Mutating a minibinder against an actinomycete Nudix hydrolase domain

The target is a Nudix hydrolase domain-containing protein from Actinomycetes, and the sequence used may be just one domain of it. Its binding site is built mostly from loops and mixes aromatic side chains with charged ones.

Target sequence: MIEVNQSFLEPAEWYATLPSVFASACVLLTDAEDRVLLVKPNYRPHWSIPGGVIETGETPHDCAVREISEELGLSVEVGELLVVHWSPPFEDRPRAMVNFLFDGGTVDDPGLIRLQADELDDLAFLPWDEAITLLPANAAPRLSSARGARAEGHTVYLPN

The starting design is a 64-residue minibinder with three helices: LNAKNMTKAEVKAAVTKLIEQIKNSDDPAEIKKLKDQVKEYLRTHQSDDEMFYISLFQTMKAAK

A model of the two together, with the target as the first chain:
């Protein structure tokens, strides 16, 4: 419950009462053979789309650029927004997560990738169907929707 | 230790204990060994809860 005196609540006090969500940004990267780049974090069993949690002061675009630079040593040109995925609260995560997936285009020279060895065990360029099967069940729809979104040139919203 | 047979709560408890040891260590080699143990627990335990992994990993990084 918001407790408001009869005349004024300082702006910072009011904003502190609002509900919030978590947010992430990831990037779809493919090679010249249209294979999807996934990374394998060393701190969980599943493969992942390169990306991460949006930090204070970042736009989703800023986060996408930063994460690709950190994880792969690449400078990405962030393209069209392919998917916005609302992930409801689940297990220990008390808030929804808004996941942004951007088109990062084609990696021209995979030999330039410098994997962030302290957090990532591996990377792979995989056929779309194989890449989708390697993701956790909650992330797989995001990648499968991105395939159509990129081909058709529009953004897909996934409500859950 | 076989994290595949542990519950999520058991893995969380084991990892939390390791993180406390990291916080209390000044030896870089010991810290690396403890971090590797945390990562092994997390990479071998199957869960659909992505934030379980991320939150514990970030807690470990913040410790040292």
């Amino acid at each position: 419950m918001i407790e408001v005196n009869q005349s004024f609540l300082e702006p910072a006090e009011w904003y502190a009462t609002l509900p919030s969500v978590f947010a992430s940004a990831c990037v779809l990267l493919t090679d010249a053979e249209d294979r999807v780049l996934l990374v394998k974090p060393n701190y969980r069993p599943h493969w992942s789309i390169p990306g991460g949690v949006i930090e204070t002061g970042e736009t989703p675009h800023d986060c996408a650029v930063r994460e690709i630079s950190e994880e792969l040593g690449l400078s990405v040109e962030v393209g069209e927004l392919l998917v916005v995925h609302w992930s409801p609260p689940f297990e220990d995560r008390p808030r929804a997560m808004v996941n942004f997936l951007f088109d990062g285009g084609t990696v021209d020279d995979p030999g330039l990738i410098r994997l962030q060895a302290d957090e990532l065990d591996d990377l792979a360029f995989l056929p779309w169907d194989e890449a989708i099967t390697l993701l956790p069940a909650n992330a797989a729809p995001r990648l499968s929707s991105a395939r159509g979104a990129r081909a058709e040139g529009h953004t897909v919203y996934l409500p859950n | 230790l076989n994290a595949k047979n542990m519950t999520k709560a058991e893995v969380k408890a084991a990892v939390t204990k390791l993180i406390e040891q990291i916080k209390n260590s000044d030896d870089p080699a010991e810290i690396k060994k403890l971090k590797d143990q945390v990562k092994e627990y997390l990479r071998t335990h199957q869960s659909d809860d992505e934030m379980f992994y991320i939150s514990l990993f970030q807690t470990m990084k913040a410790a040292k």

The binder's second and third helices meet the target loop N42–Y43–R44–P45 and the acidic target residues D118, E119 and D121. The binder loop joining those helices, along with K8 of the first helix, faces another target loop, F90–E91–D92–R93. All structures and verdicts here come from prediction, and no affinity has been measured. Each mutant is made from and compared with the reference, the best design up to that point. Mutations always refer to binder residues.

Mutant 1. K39→E with F52→L sends computed binding sharply down, leaving no reliable model of the complex. In the reference, K39 rests against target N42 and hydrogen-bonds to the backbone of target D118, while F52 only grazes target D92. A carboxylate near the acidic D118 is plausibly unwelcome, but either mutation could be responsible.

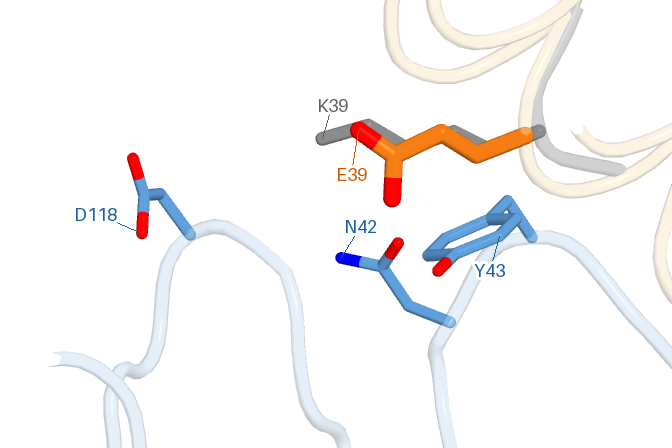
K39→E, overlaid on the reference pose near target N42, Y43 and D118, with the old side chain gray, the new one orange and target residues blue. Dashes in these pictures mark polar contacts in a single prediction; only those that persist from model to model count as bonds in the text.

Mutant 2. A3→G is predicted to be beneficial, and this mutant becomes the reference. Position 3 lies in a loop at the binder's N-terminus, where neither residue keeps contact with the target. Elsewhere, binder R43 loses its salt bridge to target D121. The contacts do not explain the gain.

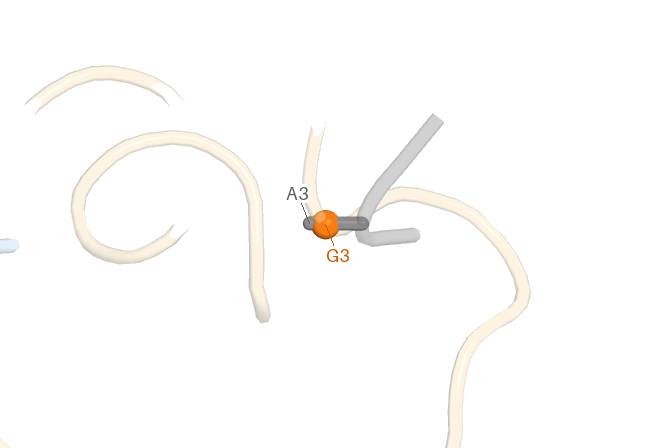
A3→G, with no target residue close enough to be drawn.

Mutant 3. R43→W together with K61→N is predicted to be strongly deleterious. R43, in the second helix, hydrogen-bonds to the backbone of target N42 and lies against target R44; K61, in the third, pairs with target E119. The mutant cannot be placed with any certainty. Removing positive charge beside an acidic patch may be the cause, as may the bulk of tryptophan.

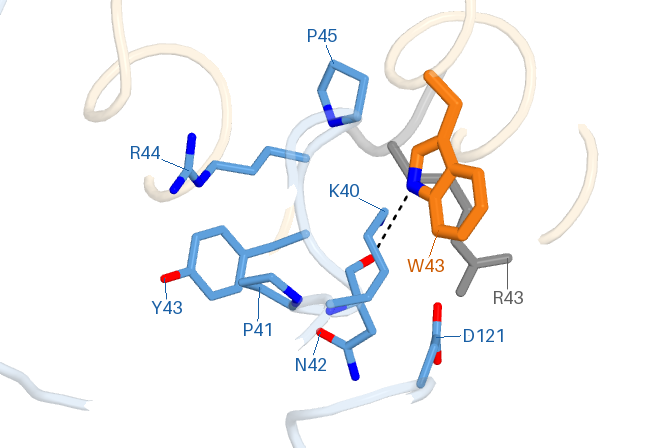
R43→W beside target K40, N42, Y43, R44 and D121.

Mutant 4. With E50→P, computed binding goes down. E50, at the start of the third helix, lies along target R44 and forms a salt bridge with it. Proline only brushes target R44, R93 and N138. It has neither the charge nor the reach of glutamate, which probably accounts for the loss.

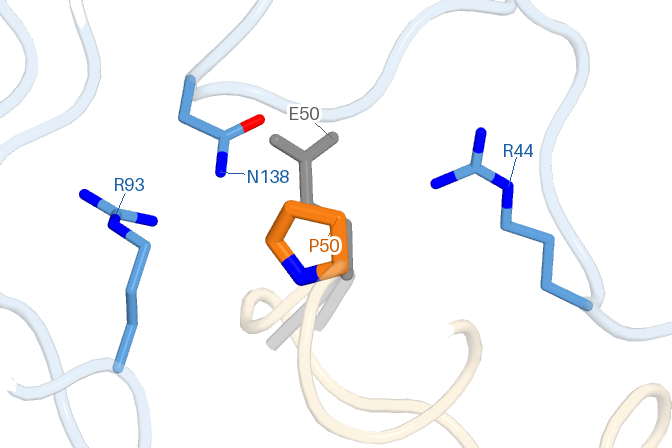
E50→P near target R44, R93 and N138.

Mutant 5. Combining K39→L and E50→W brings a steep fall in computed binding, and no dependable bound arrangement emerges. K39 makes only glancing contact with target N42 and D118 in this reference, whereas E50 holds the salt bridge to target R44. Tryptophan cannot supply that charge pairing, though the leucine may also contribute.

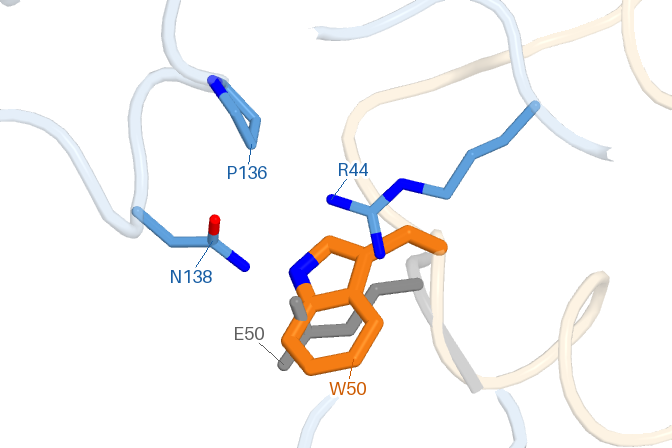
E50→W, overlaid on the reference pose near target R44, P136 and N138.

Mutant 6. The pair D49→E and E50→D is predicted to be highly deleterious, with the binder's placement left uncertain. Loop residue D49 touches target E91 and hydrogen-bonds to the backbone of target D92, despite the like charge of both; E50 pairs with target R44. The mutations preserve charge but lengthen one side chain and shorten the other, suggesting that reach matters at one or both positions.

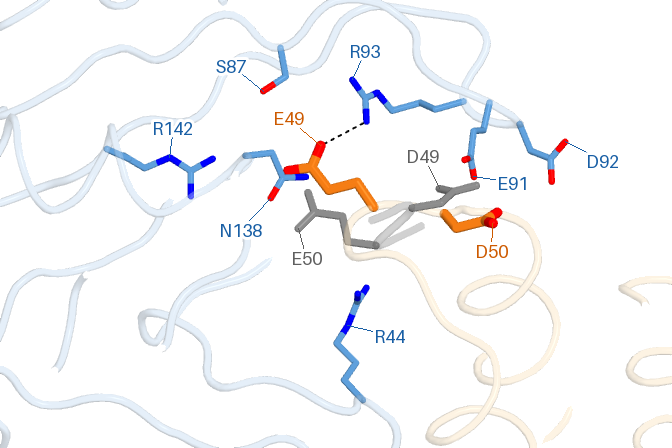
D49→E and E50→D among target R44, E91, D92, R93 and N138.

Mutant 7. L42→V drives computed binding far down. L42, in the second helix, sits against the ring of target Y43, and the mutant yields no trustworthy complex. Valine is also hydrophobic, but it is shorter and branches next to the backbone, which suits helices less well. Hydrophobicity alone appears insufficient here.

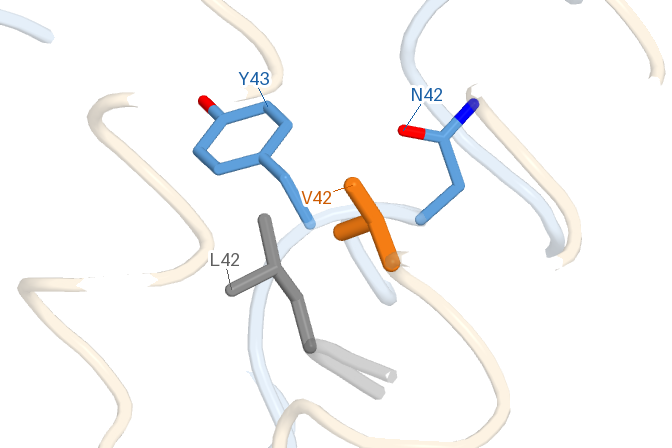
L42→V next to target N42 and Y43.

Mutant 8. L42→Y is also predicted to be strongly deleterious. The leucine contact with target Y43 gives way to a complex that cannot be modelled reliably. An aromatic partner for a tyrosine seems reasonable in principle, but with both a smaller and a larger residue faring badly, the likelier reading is that leucine's shape fits this space.

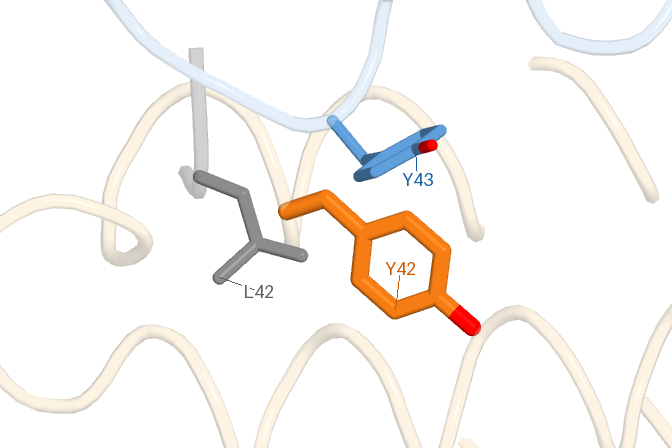
L42→Y next to target Y43.

Mutant 9. Computed binding drops heavily when R43→M is combined with Q46→M, and the binder finds no convincing placement. R43 supplies a hydrogen bond to the backbone of target N42 and contact with target R44; loop residue Q46 only skims target P45 and H46. Methionine keeps a long, flexible chain but lacks their polar ends. That may matter at either position.

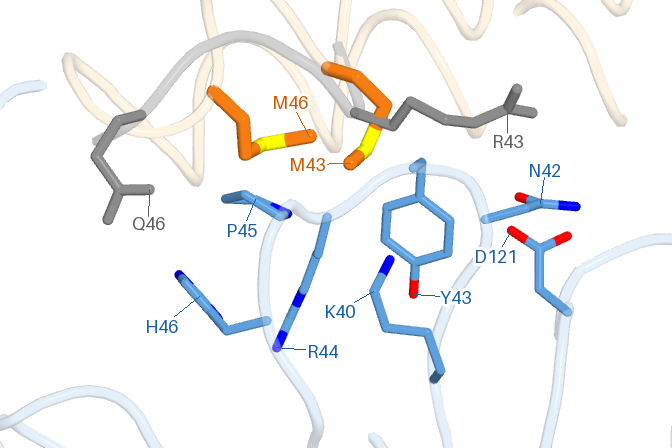
R43→M and Q46→M near target N42, R44, P45, H46 and D121.

Mutant 10. F52→S is predicted to be severely deleterious, and no well-defined complex results. F52, in the third helix, hardly reaches target D92, so its interface contacts do not explain the effect. The ring may instead support the binder's own fold. If so, F52→L could have contributed to the loss in mutant 1.

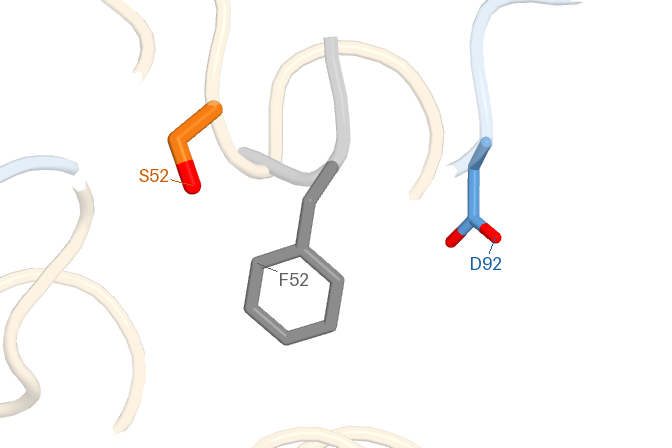
F52→S, overlaid on the reference pose near target D92.

Mutant 11. Y53→W makes computed binding go down. From the third helix, Y53 lies across target Y43, R44 and P45. Tryptophan keeps R44 and P45 and reaches target H46, but loses Y43. The larger ring seems to sit farther along the target loop, trading away a more useful contact.

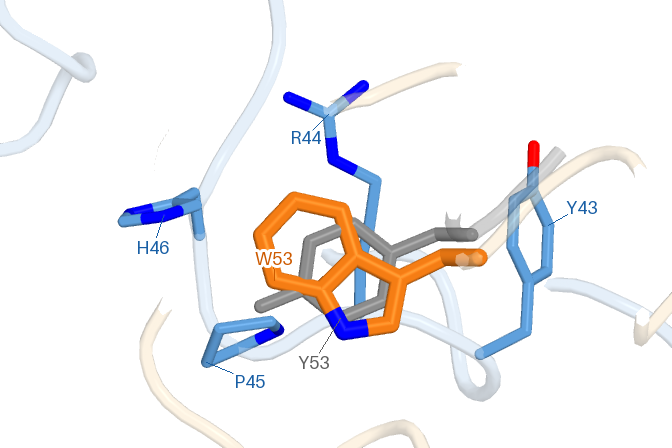
Y53→W against target Y43, R44, P45 and H46.

Mutant 12. With H45→F and Q58→R, computed binding goes up, and both pass into the new reference. Loop position 45 only grazes target P45 before and after, and position 58, in the third helix, has no persistent target contact in either form. Elsewhere, binder R43 regains its salt bridge to target D121 while leaving target R44, and binder K61 gains one to target D118. The benefit may be indirect and cannot be assigned to either mutation.

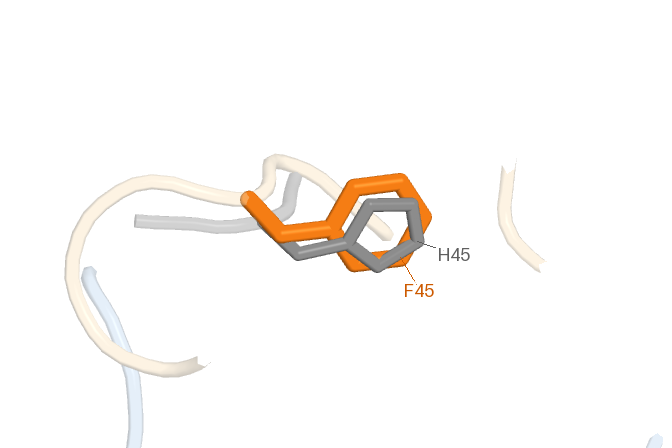
H45→F, with no target residue close enough to be drawn.

Mutant 13. Y53→H is predicted to be beneficial and is carried forward in the reference. Histidine gives up tyrosine's contact with target P45, keeps target Y43 and R44, and adds a hydrogen bond to the Y43 backbone. Binder D48 now hydrogen-bonds to target H46 and binder I54 meets target Y43, although binder R43 loses its bond to the target N42 backbone. A compact polar ring plausibly lets the third helix settle better against this loop.

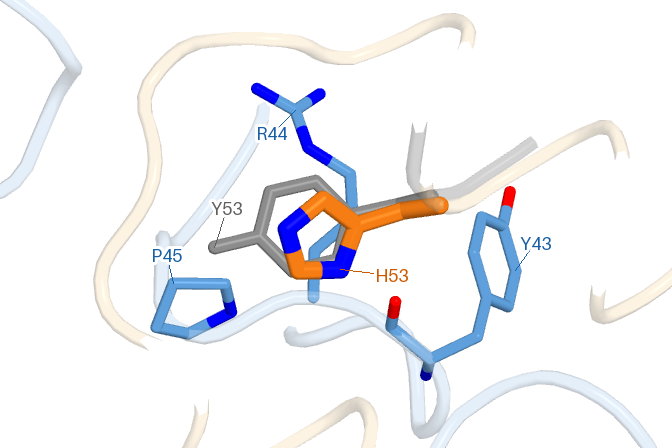
Y53→H against target Y43, R44 and P45.

Mutant 14. Q46→D with H53→E lowers computed binding greatly. D46 exchanges contact with target P45 for a hydrogen bond to target H46. E53 touches target R44 and P45 but loses both the contact and the backbone bond with target Y43. Binder L42 also leaves Y43, and binder R43 moves onto it, losing target D121. Binder K8 touches target E91 and cedes its salt bridge with target D92 to binder K12. The disrupted arrangement around Y43 is a likely cost, though the mutations are not separated.

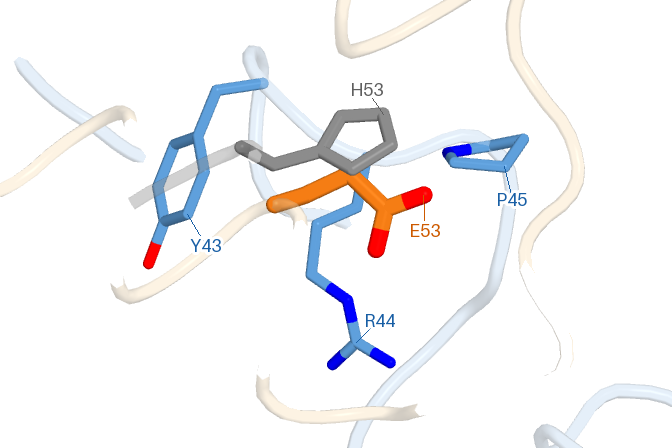
H53→E beside target Y43, R44 and P45.

Mutant 15. R43→T plus F57→Y is predicted to be deleterious. Threonine touches target N42, Y43 and R44 but cannot keep arginine's salt bridge to target D121. In the third helix, F57 rests on target Y43 and E119; tyrosine keeps Y43, leaves E119, and hydrogen-bonds to target N42 and the D118 backbone. Binder K39 loses target N42. The new hydrogen bonds apparently fail to offset these losses, but neither mutation is judged alone.

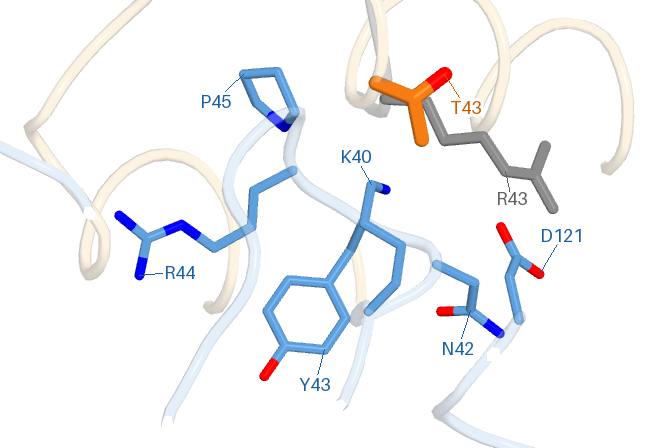
R43→T near target N42, Y43, R44 and D121.

Mutant 16. Under L42→W, computed binding goes down by a wide margin. Leucine's contact with target Y43 is again replaced by an unresolved complex. Tryptophan offers ample hydrophobic surface, so this result, alongside valine and tyrosine, supports a requirement for shape at position 42.

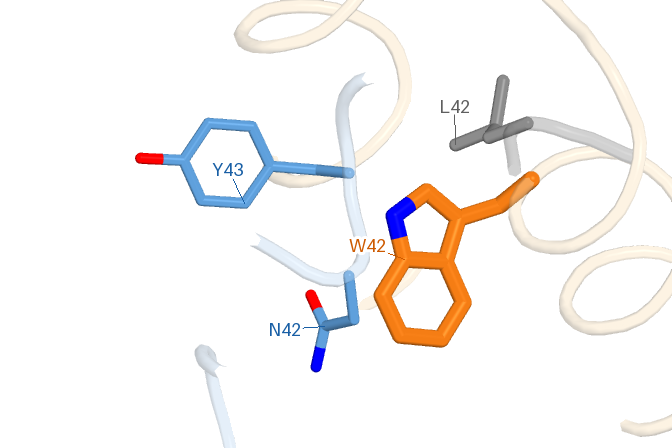
L42→W next to target N42 and Y43.

Mutant 17. R43→E is predicted to be deleterious. Glutamate retains contact with target N42 and finds a salt bridge to target K40, but it places negative charge beside target D121, arginine's former partner. The new pairing seems not to compensate for turning an attraction into a repulsion.

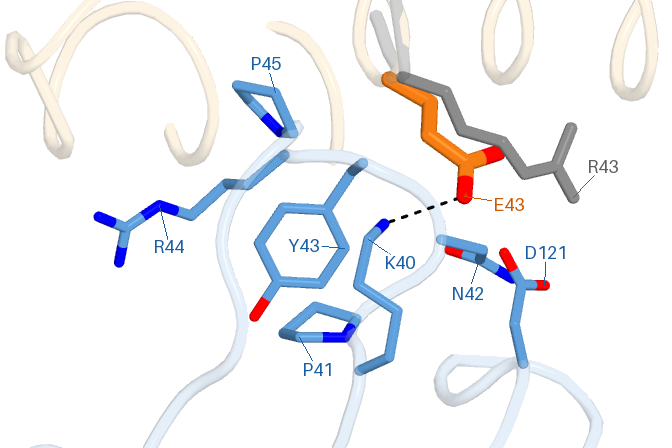
R43→E near target K40, N42 and D121.

Mutant 18. R43→K is predicted to be neutral, so the reference stays. Lysine preserves both the contact with target N42 and the salt bridge to target D121, while binder I54 slips off target Y43. Taken with the glutamate result, this suggests that a long, positive side chain matters more here than arginine specifically.

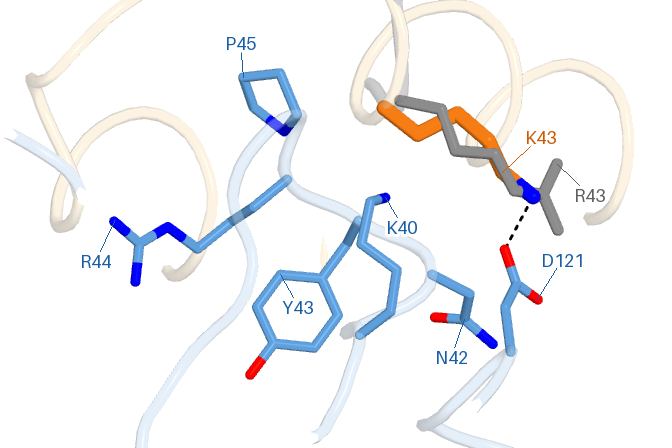
R43→K near target K40, N42 and D121.

Mutant 19. I54→V leaves computed binding about level and is not retained. I54, in the third helix, leans on target Y43, which the shorter valine scarcely reaches. As mutant 18 also suggests, this contact appears dispensable, unlike the one that binder L42 makes with the same tyrosine.

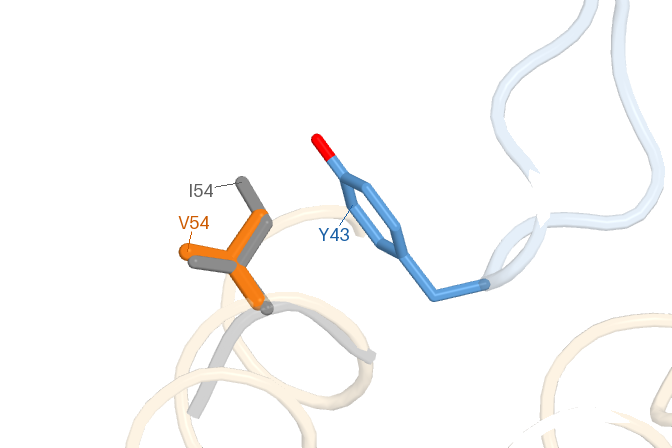
I54→V next to target Y43.

The best design overall is mutant 13, which carries A3→G, H45→F, Q58→R and Y53→H. Its modelled interface is confident, and its computed binding is far above that of the starting design.

Final sequence: LNGKNMTKAEVKAAVTKLIEQIKNSDDPAEIKKLKDQVKEYLRTFQSDDEMFHISLFRTMKAAK

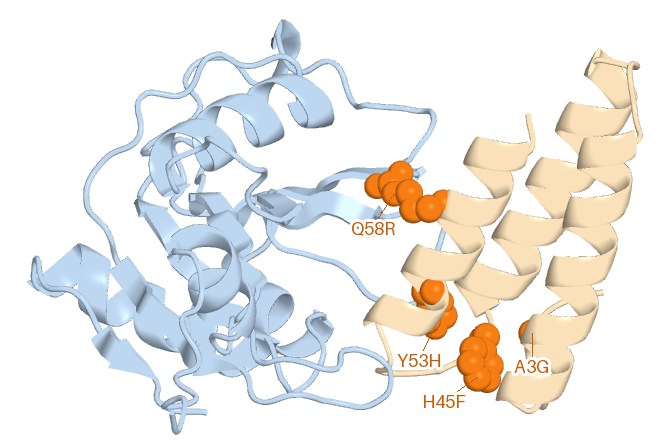
The final complex, with the target pale blue, the binder pale orange and the side chains that differ from the start as orange spheres.

The predictions favor a binder that fits closely around target Y43, using L42, H53 and F57. Position 42 calls for leucine, in preference to valine or a large aromatic. At position 53, histidine, with its hydrogen bond to the target backbone, does better than tyrosine, and tryptophan does worse. Position 54 accepts isoleucine or valine. F52 is worth keeping despite its minimal target contact, and the favored G3 and the F45/R58 pair show that gains can come from positions with little direct contact.

Around this center, the predictions favor complementary charges: arginine or lysine at binder position 43 for target D121, and glutamate at position 50 for target R44. The final model also pairs binder K61 with target D118 and E119, R58 with target E119, and K8 with target E91 and D92, while D48 and D49 hydrogen-bond to target H46 and the D92 backbone. None of these latter contacts is tested in isolation. The changes to avoid are an acid facing target D121, loss of the acid facing target R44, a small polar residue at position 52, and extra bulk at positions 42 and 53.